# Design review: an antibody Fv against bacterial acylphosphatase

This site on bacterial acylphosphatase posed a problem of mixed chemistry. Its helices and adjoining loops set leucine, isoleucine and tryptophan among small polar groups and carboxylates, so a binder had to cover greasy surface without leaving the polar neighbours short of partners. None of the antibodies here was made or assayed; all structures and outcomes were computed.

Target sequence: MITRFRLHIQGKVQGVFYRKSAQIHALSLNLKGWVRNLPDGSVEAEIEGDPEACQAMIQWCRQGPPMAQIRDVAVEEIPVCGDTQFIVRK

Starting Fv: VH: EVQLQQSGPELVKPGASVKISCKASGYTFTSFKINWMKQSPEKSLEWIGEINTGSGSTTDNQKFKAKATLTVDKSSSTAYMQLKSLTSEDSAVYYCARLPHFYWGQGTSVTVSS VL: DIVLTQSPASLAVSLGQRATISCRASESLTIEGVNLVQWYQQKPGQPPKVLIYAGSYLRSGVPARFSGSGSGTDFSLNIHPVEEDDIAMYFCQQSIKKPTTFGGGTKLEIK

The two are predicted to dock like this:
Amino acid sequence: MITRFRLHIQGKVQGVFYRKSAQIHALSLNLKGWVRNLPDGSVEAEIEGDPEACQAMIQWCRQGPPMAQIRDVAVEEIPVCGDTQFIVRK
Amino acid sequence: EVQLQQSGPELVKPGASVKISCKASGYTFTSFKINWMKQSPEKSLEWIGEINTGSGSTTDNQKFKAKATLTVDKSSSTAYMQLKSLTSEDSAVYYCARLPHFYWGQGTSVTVSS
Amino acid sequence: DIVLTQSPASLAVSLGQRATISCRASESLTIEGVNLVQWYQQKPGQPPKVLIYAGSYLRSGVPARFSGSGSGTDFSLNIHPVEEDDIAMYFCQQSIKKPTTFGGGTKLEIK
């Protein structure tokens, strides 16, 4: 069984290596999808893979890398789309 | 419920070969690599290698490259490890595990005796 | 290969007290703020069970009395308070480089 989630991460989350750290963590969990910065200073991600691995990634996103300050992580389950990589996206 | 069910214990003579199976259920077999580990009584766990279950390609620990051969059968959702030219040093419990290492098989005991 | 050295090799702790297990690596296990280190519990006759991934993140269903910390080359597993169910072997594992390697293990007993 494979699940997919959209995440909207708010706080001090840009300029703190959030996207690169997220990519490394997602790859260590064998997750696919992407992460990007939004113009309003937030970060958006989509993660796809094993349900337990997705939950682990969501928990990581609530903490982030050391310099990040997370105010909120909104989570929405969405349809699987079959990504084969996890990329940092513009 | 992800499960990895391994084949039963093996008691074999030196010089023989053994093929251990690891049958996967509860998920899409080709979406996750299978890793193999060796655990002998006096030693820590050692990583033998992993197999991409979709392509059949492997990444092997050089220490085990001449000893172990990893294969898959997609139609039965089963990974295999063949150990050849067995010696007493090969007596151990062998595990398969799905990456990430959240799901382990129950282990297969191999005993090599003269 | 990256060598992981666990200490102590065995540890006897009274019920309700703290157990601390150290894992030291021959090279850094941290890349871009991510610790590629797992902790496992193994009881006799059973496969290893992951308790903590990425240095400090508890697997779902693992009691909060387990915690992991550290970065770089120095990592720790803490169990507080220790309960009878915690009698087991404990291993650290690095996943930053292949071949992935394991610590030699720590046996936890109740005094």
């Amino acid at each position: 069984m494979i699940t997919r989630f959209r995440l909207h991460i708010q706080g001090k989350v840009q300029g703190v290596f959030y996207r690169k750290s997220a990519q490394i963590h997602a790859l260590s969990l064998n997750l696919k999808g992407w992460v990007r910065n939004l113009p309003d200073g937030s970060v958006e991600a989509e993660i796809e893979g094993d349900p337990e691995a997705c939950q682990a990634m969501i928990q990581w996103c609530r903490q982030g890398p050391p310099m990040a300050q997370i105010r909120d992580v909104a989570v929405e389950e969405i349809p699987v789309c079959g990504d084969t990589q996890f990329i940092v996206r513009k | 419920e992800v499960q990895l069910q391994q084949s039963g214990p093996e008691l074999v003579k030196p010089g023989a070969s053994v093929k251990i199976s690891c049958k996967a259920s509860g998920y899409t077999f080709t979406s996750f690599k299978i890793n193999w580990m060796k655990q002998s009584p006096e030693k820590s766990l050692e990583w033998i290698g992993e197999i991409n279950t979709g392509s059949g390609s492997t990444t092997d620990n050089q220490k085990f490259k001449a000893k172990a051969t990893l294969t898959v059968d997609k139609s039965s959702s089963t990974a295999y490890m063949q150990l050849k030219s067995l010696t007493s040093e090969d007596s151990a419990v062998y595990y398969c595990a799905r990456l990430p290492h959240f799901y382990w098989g129950q282990g297969t005991s191999v005993t090599v005796s003269s | 290969d990256i060598v992981l050295t666990q200490s102590p090799a065995s540890l006897a702790v009274s019920l309700g007290q703290r157990a601390t297990i150290s894992c030291r690596a021959s090279e850094s296990l941290t890349i871009e703020g991510v610790n590629l280190v797992q902790w496992y519990q193994q009881k006799p006759g059973q496969p290893p069970k992951v308790l903590i991934y990425a240095g400090s993140y508890l697997r779902s269903g693992v009691p909060a009395r387990f915690s992991g910390s550290g970065s770089g080359t120095d990592f720790s597993l803490n169990i507080h308070p220790v309960e009878e169910d915690d009698i087991a072997m404990y291993f650290c594992q690095q996943s930053i480089k292949k071949p992935t390697t394991f610590g030699g293990g720590t046996k936890l007993e109740i005094k």

Residues are numbered sequentially along each chain, not by an antibody convention. At the start, the heavy chain met target L29, D50 and E52, while the light chain lay across the helical stretches from target K20 to L29 and from E52 to Q63. Each design was built on, and compared with, the best one so far, called the working design.

## 1. Heavy-chain S31D

With heavy-chain S31D, predicted binding was tighter than for the starting Fv. The CDR-H1 serine had only grazed target I2 and N30, whereas the aspartate packed against I2. No salt bridge appeared, so the fuller contact may have mattered more than the charge. The swap was kept.

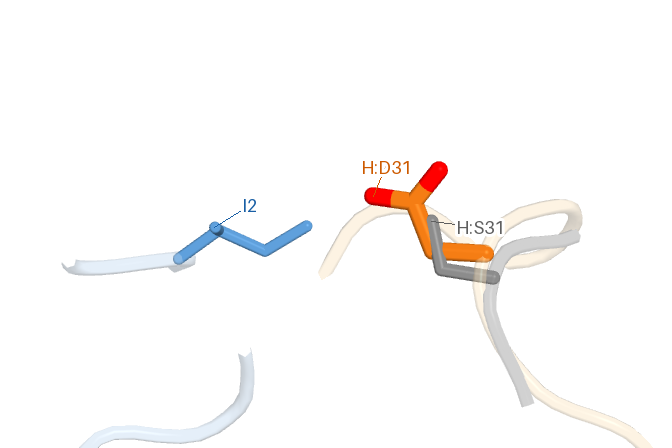
Heavy-chain S31D beside target I2, with the old side chain in gray, the new one in orange and the target in blue. Throughout, dashed lines are the polar contacts of just the one model drawn; the description keeps to bonds found in a majority of the models.

## 2. Light-chain Y57F

The computed binding outlook for light-chain Y57F was positive. The CDR-L2 tyrosine had rested against target Q59, W60 and Q63 and hydrogen-bonded to Q63. Phenylalanine gave up that bond and retained the packing. A hydroxyl must shed water to enter an interface, and here its bond may not have repaid that cost. The swap was carried forward.

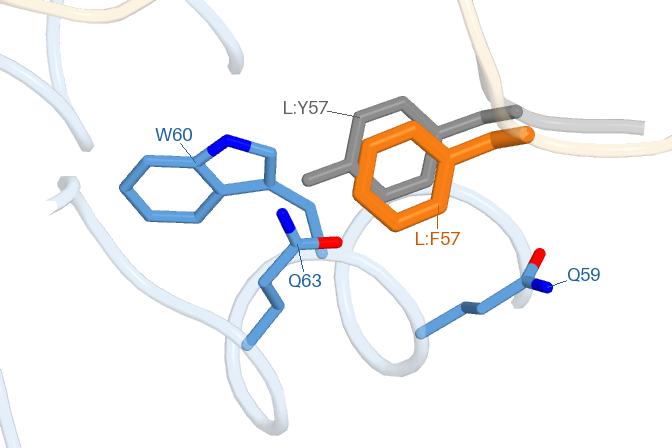
Light-chain Y57F with target Q59, W60 and Q63.

## 3. Heavy-chain L99F

Against the working design, heavy-chain L99F was predicted to be the stronger binder. Leucine in this CDR-H3 position had scarcely reached target N30. Phenylalanine lay against both S28 and N30, and heavy-chain F102 gained contact with target A53. The longer, flat side chain probably covered surface that leucine could not. It joined the working design.

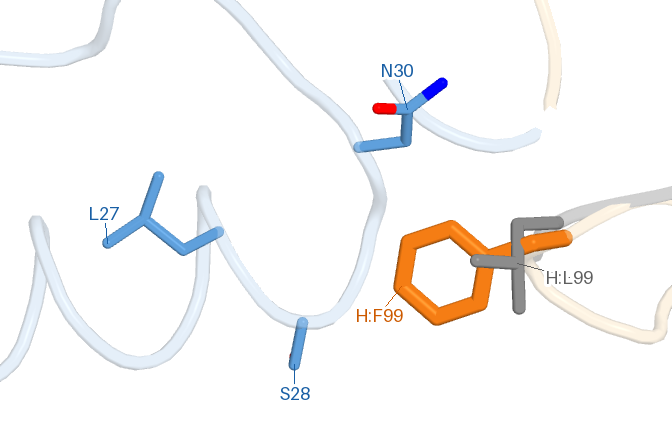
Heavy-chain L99F with target L27, S28 and N30.

## 4. Light-chain V37L

For light-chain V37L, binding was expected to hold about level. Neither residue made lasting contact with the target from this CDR-L1 position, so the extra carbon apparently had nothing to engage. Valine stayed.

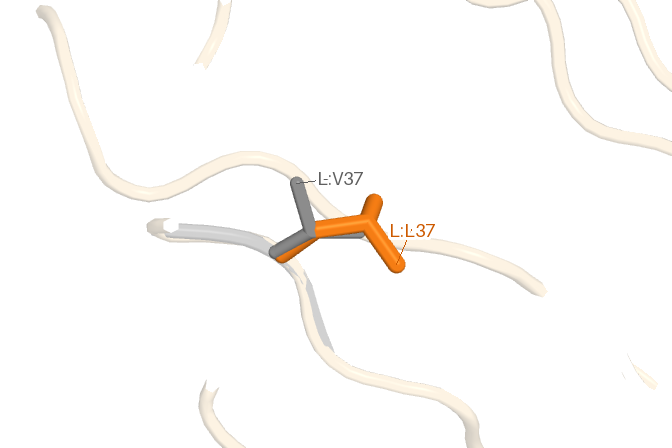
Light-chain V37L, with no target residue close enough to draw.

## 5. Heavy-chain F32H, F99H and P100A with light-chain E32G

Adding heavy-chain F32H, F99H and P100A together with light-chain E32G was predicted to make binding far weaker. Heavy-chain H32 traded packing on target I2 and D50 for a hydrogen bond to N30, which also bonded to the heavy-chain D31 backbone. In CDR-H3, H99 retained target N30 but lost S28, A100 still met target L29, and F102 left target A53. Light-chain G32 preserved a backbone bond to target S21 but no longer covered K20 and I24.

Shrinking several side chains at once plausibly thinned the interface, although no single swap could be blamed. The set was dropped.

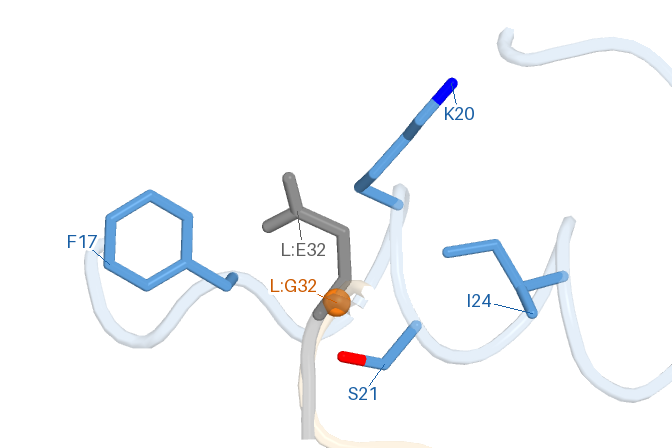
Light-chain E32G with target F17, K20, S21 and I24.

## 6. Heavy-chain R98L with light-chain S56D

Heavy-chain R98L with light-chain S56D appeared strongly unfavorable to modelled binding. Leucine removed the CDR-H3 salt bridge to target D50, while position 56 in CDR-L2 only brushed target Q63 with either residue. Heavy-chain Y103 moved its hydrogen bond from target E52 to D50, and the heavy-chain F99 backbone gained one to target N30. Light-chain Y53 and R59 lost packing on target H25 and E52, respectively.

The broken charge pair was the likeliest cause, but this design did not separate the swaps. Neither was kept.

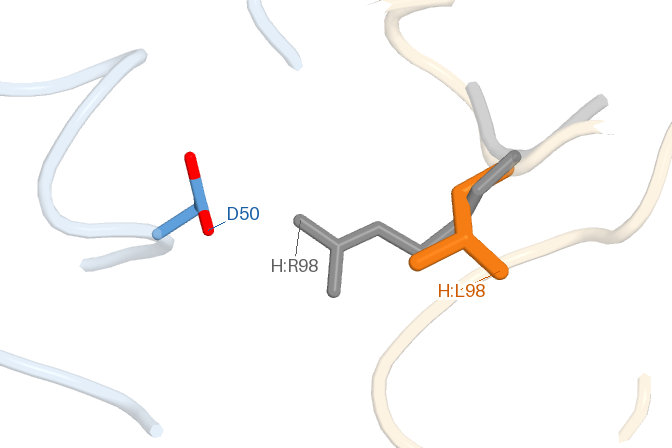
Heavy-chain R98L with target D50.

## 7. Heavy-chain G26W with light-chain E32T, V34Y and L58T

The design combining heavy-chain G26W with light-chain E32T, V34Y and L58T was computed to bind much more loosely than the working design. In CDR-L1, T32 lost the packing on target K20 and I24 and the backbone bond to S21. Light-chain Y34 left target S21, stayed on I24 and H25, reached W60, and hydrogen-bonded to H25 and S28. Heavy-chain W26 and light-chain T58, like their predecessors, only skimmed target M1 and Q59, respectively.

Elsewhere, the heavy-chain D31 backbone bonded to target N30, while heavy-chain F102 lost packing on target A53 and light-chain R59 on target E52. The new bonds may not have offset a poorer fit around target S21, but the cause remained unresolved. All were discarded.

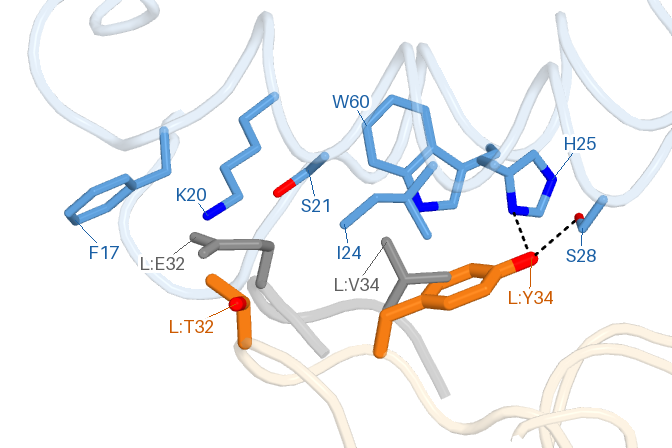
Light-chain V34Y and E32T with target F17, K20, S21, I24, H25, S28 and W60.

## 8. Heavy-chain R98P

The predicted outlook for heavy-chain R98P was negative. The salt bridge to target D50 disappeared again, and light-chain R59 lost packing on target E52. Proline may also have constrained the loop, but the missing positive charge was common to both replacements of this arginine and offered the simpler explanation. Arginine stayed.

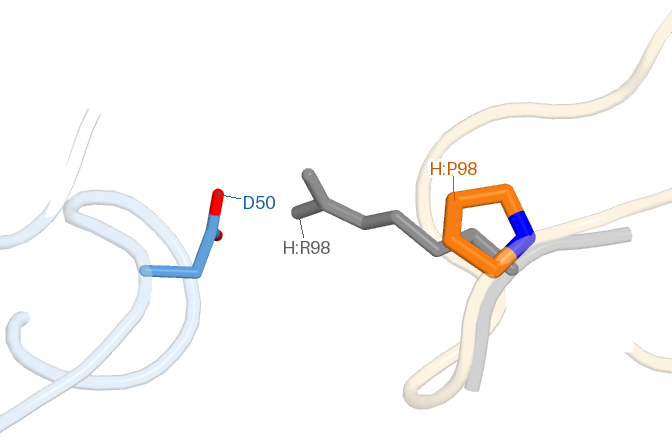
Heavy-chain R98P with target D50.

## 9. Heavy-chain F32H with light-chain I31L

Heavy-chain F32H with light-chain I31L gave a stronger predicted binder than the working design. The CDR-H1 histidine again exchanged packing on target I2 and D50 for a hydrogen bond to N30, accompanied by one from the heavy-chain D31 backbone. Light-chain L31 covered target I24 as isoleucine had. Packing was lost between heavy-chain F102 and target A53, and between light-chain R59 and target E52.

Histidine can donate or accept a hydrogen bond, which may have suited the asparagine, though the leucine could also have contributed. The result showed that F32H need not bring the loss seen in design 5. Both swaps were kept.

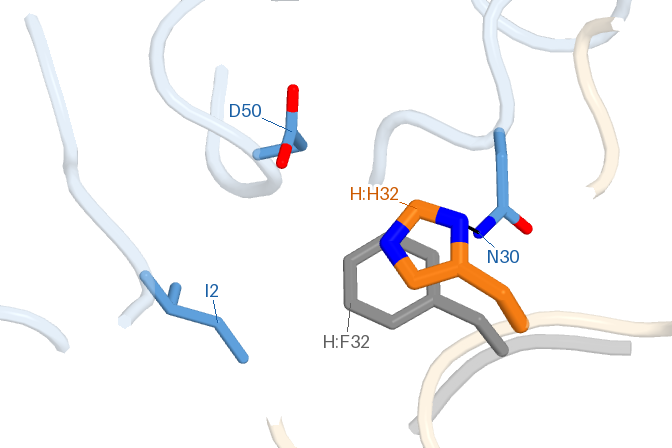
Heavy-chain F32H with target I2, N30 and D50.

## 10. Light-chain S95I

With light-chain S95I, modelled binding held roughly steady. The CDR-L3 serine had no persistent target contact, and isoleucine reached only the edge of target S28, probably burying too little to matter. The swap was not adopted.

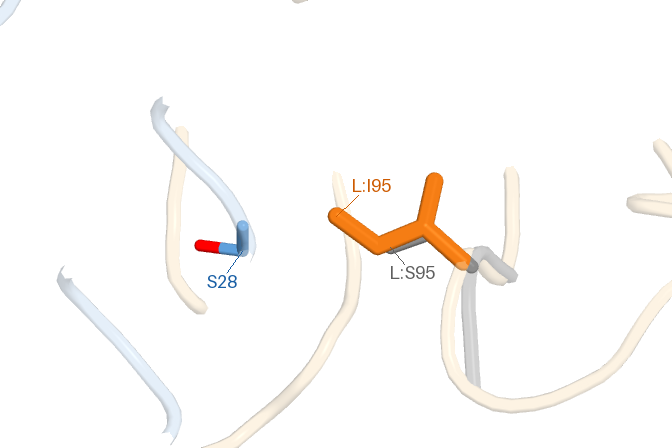
Light-chain S95I with target S28.

## 11. Light-chain T30S

Introducing light-chain T30S was expected to make little difference to binding. This CDR-L1 position did not steadily engage the target with or without threonine's methyl group. The working design was unchanged.

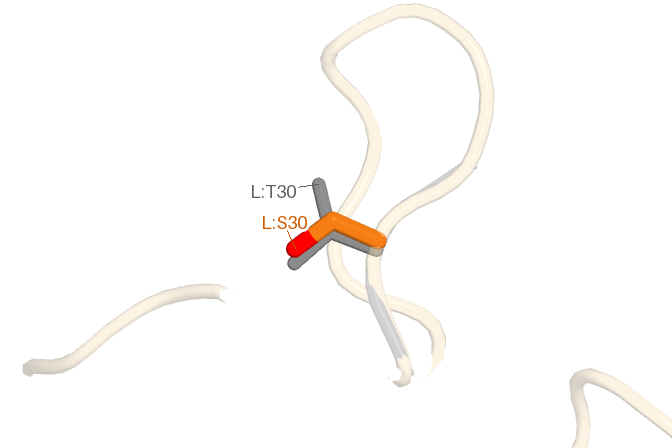
Light-chain T30S, with no target residue near enough to show.

## 12. Heavy-chain F99V

Heavy-chain F99V seemed highly unfavorable to predicted binding. Valine surrendered the ring's packing on target S28 and N30, leaving a glancing contact with N30. Together with design 3, this suggested that the position needed reach and a broad face, which hydrophobicity alone did not supply. The smaller histidine ring in design 5 had also missed target S28. Phenylalanine was retained.

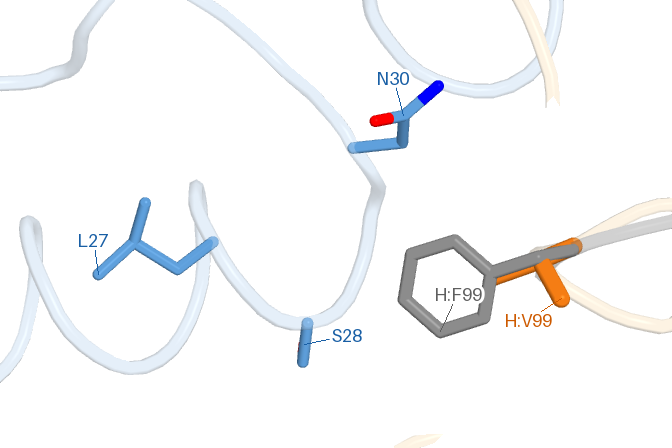
Heavy-chain F99V with target L27, S28 and N30.

## 13. Light-chain L29V

Light-chain L29V was predicted to be on par with the working design. Neither side chain held a target contact from this CDR-L1 position. Light-chain L36 lost its packing on target I24, at no evident cost. The swap was set aside.

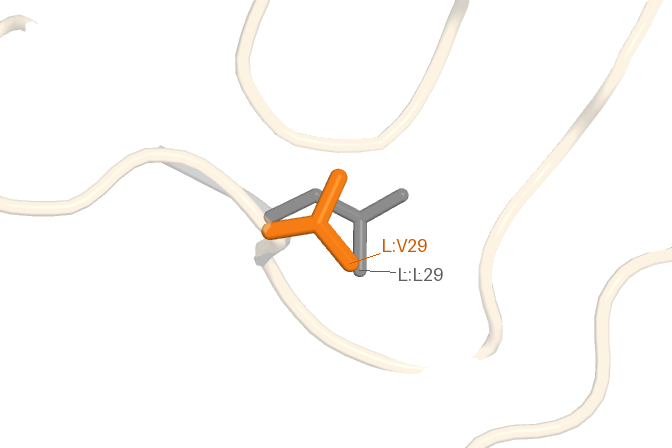
Light-chain L29V, with no target residue within drawing range.

## 14. Light-chain K97Q

The computed outlook for light-chain K97Q was neutral. Neither lysine nor glutamine found a steady target partner from CDR-L3, so this charge appeared to contribute little. Lysine remained.

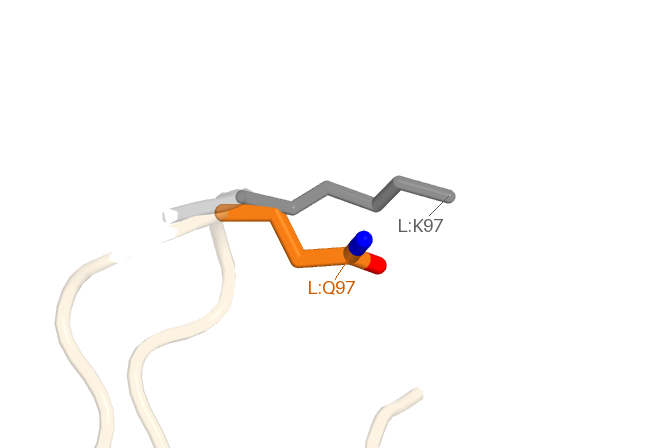
Light-chain K97Q, with no target residue close enough to appear.

## 15. Heavy-chain N52D and H101L with light-chain L29V and E32A

Heavy-chain N52D and H101L with light-chain L29V and E32A produced a stronger modelled binder than the working design. Heavy-chain positions 52 (CDR-H2) and 101 (CDR-H3) and light-chain position 29 had no stable target contact before or after. Light-chain A32 lost the glutamate's packing on target K20 and I24 but maintained the backbone bond to S21.

The contacts did not explain the gain, and no swap could be credited alone. The glutamate side chain was at least dispensable in this combination. The whole set was carried forward.

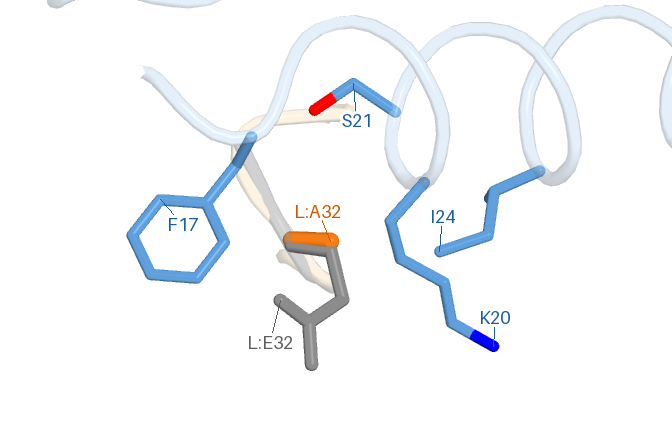
Light-chain E32A with target F17, K20, S21 and I24.

## 16. Light-chain F57Y

For light-chain F57Y, binding was expected to stay about the same. Tyrosine recovered the hydrogen bond to target Q63 and remained against W60, but lost packing on Q59 and Q63. Light-chain Y53 gained contact with target L29. These changes may have balanced out, and phenylalanine's advantage in design 2 apparently depended on the surrounding sequence. Phenylalanine stayed.

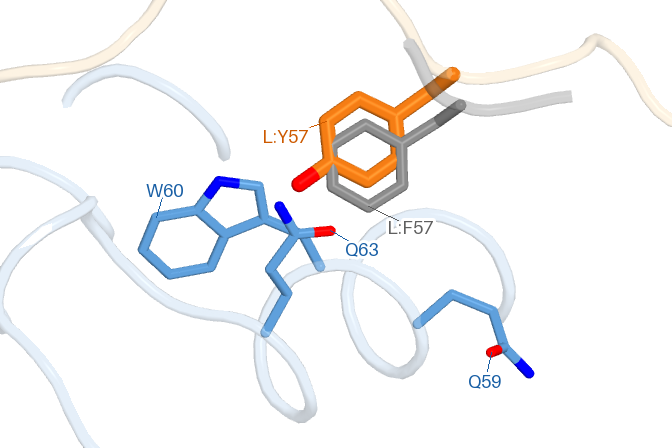
Light-chain F57Y with target Q59, W60 and Q63.

## 17. Light-chain R59N

Adding light-chain R59N was predicted to weaken binding. The CDR-L2 arginine had formed a salt bridge with target E52, whereas the shorter, neutral asparagine made no lasting contact. Heavy-chain F102 also came away from E52. That carboxylate probably needed a long, positively charged partner, and arginine was retained.

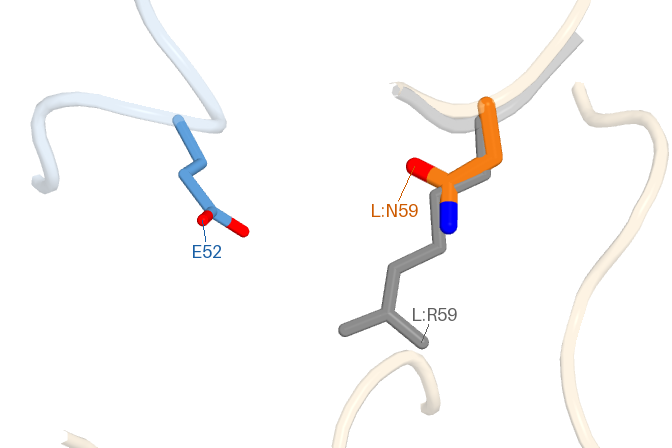
Light-chain R59N with target E52.

## The resulting Fv

Design 15 was the best overall, with far better predicted binding than the start and a confidently modelled interface. It carried heavy-chain S31D, F32H, N52D, L99F and H101L, and light-chain L29V, I31L, E32A and Y57F.

Final Fv: VH: EVQLQQSGPELVKPGASVKISCKASGYTFTDHKINWMKQSPEKSLEWIGEIDTGSGSTTDNQKFKAKATLTVDKSSSTAYMQLKSLTSEDSAVYYCARFPLFYWGQGTSVTVSS VL: DIVLTQSPASLAVSLGQRATISCRASESVTLAGVNLVQWYQQKPGQPPKVLIYAGSFLRSGVPARFSGSGSGTDFSLNIHPVEEDDIAMYFCQQSIKKPTTFGGGTKLEIK

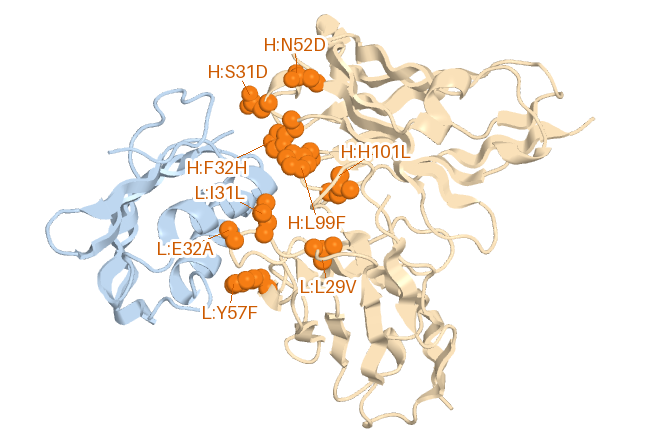
The whole final complex, with the target in pale blue, the binder in pale orange and the side chains that differ from the start as orange spheres.

## What this target wanted from a binder

The predictions favored arginines opposite the target's carboxylates: heavy-chain R98 at D50 and light-chain R59 at E52, where heavy-chain F102 and Y103 added packing and a hydrogen bond. They also favored a broad aromatic ring at heavy-chain 99, over target S28 and N30. Against target W60, phenylalanine at light-chain 57 matched or bettered tyrosine. Heavy-chain H32 and the D31 backbone supplied hydrogen bonds to target N30, though the histidine was never assessed alone.

The remaining interface rested on light-chain L31 and V34 around target I24, the light-chain A32 backbone at target S21, framework light-chain Y53 on target H25 and A56, and heavy-chain P100 on target L29. No single swap probed these preferences.

The predictions argued against removing either arginine or shrinking heavy-chain F99 and, less specifically, against trimming several packing side chains at once. Single swaps at light-chain positions without steady target contact offered no predicted gain.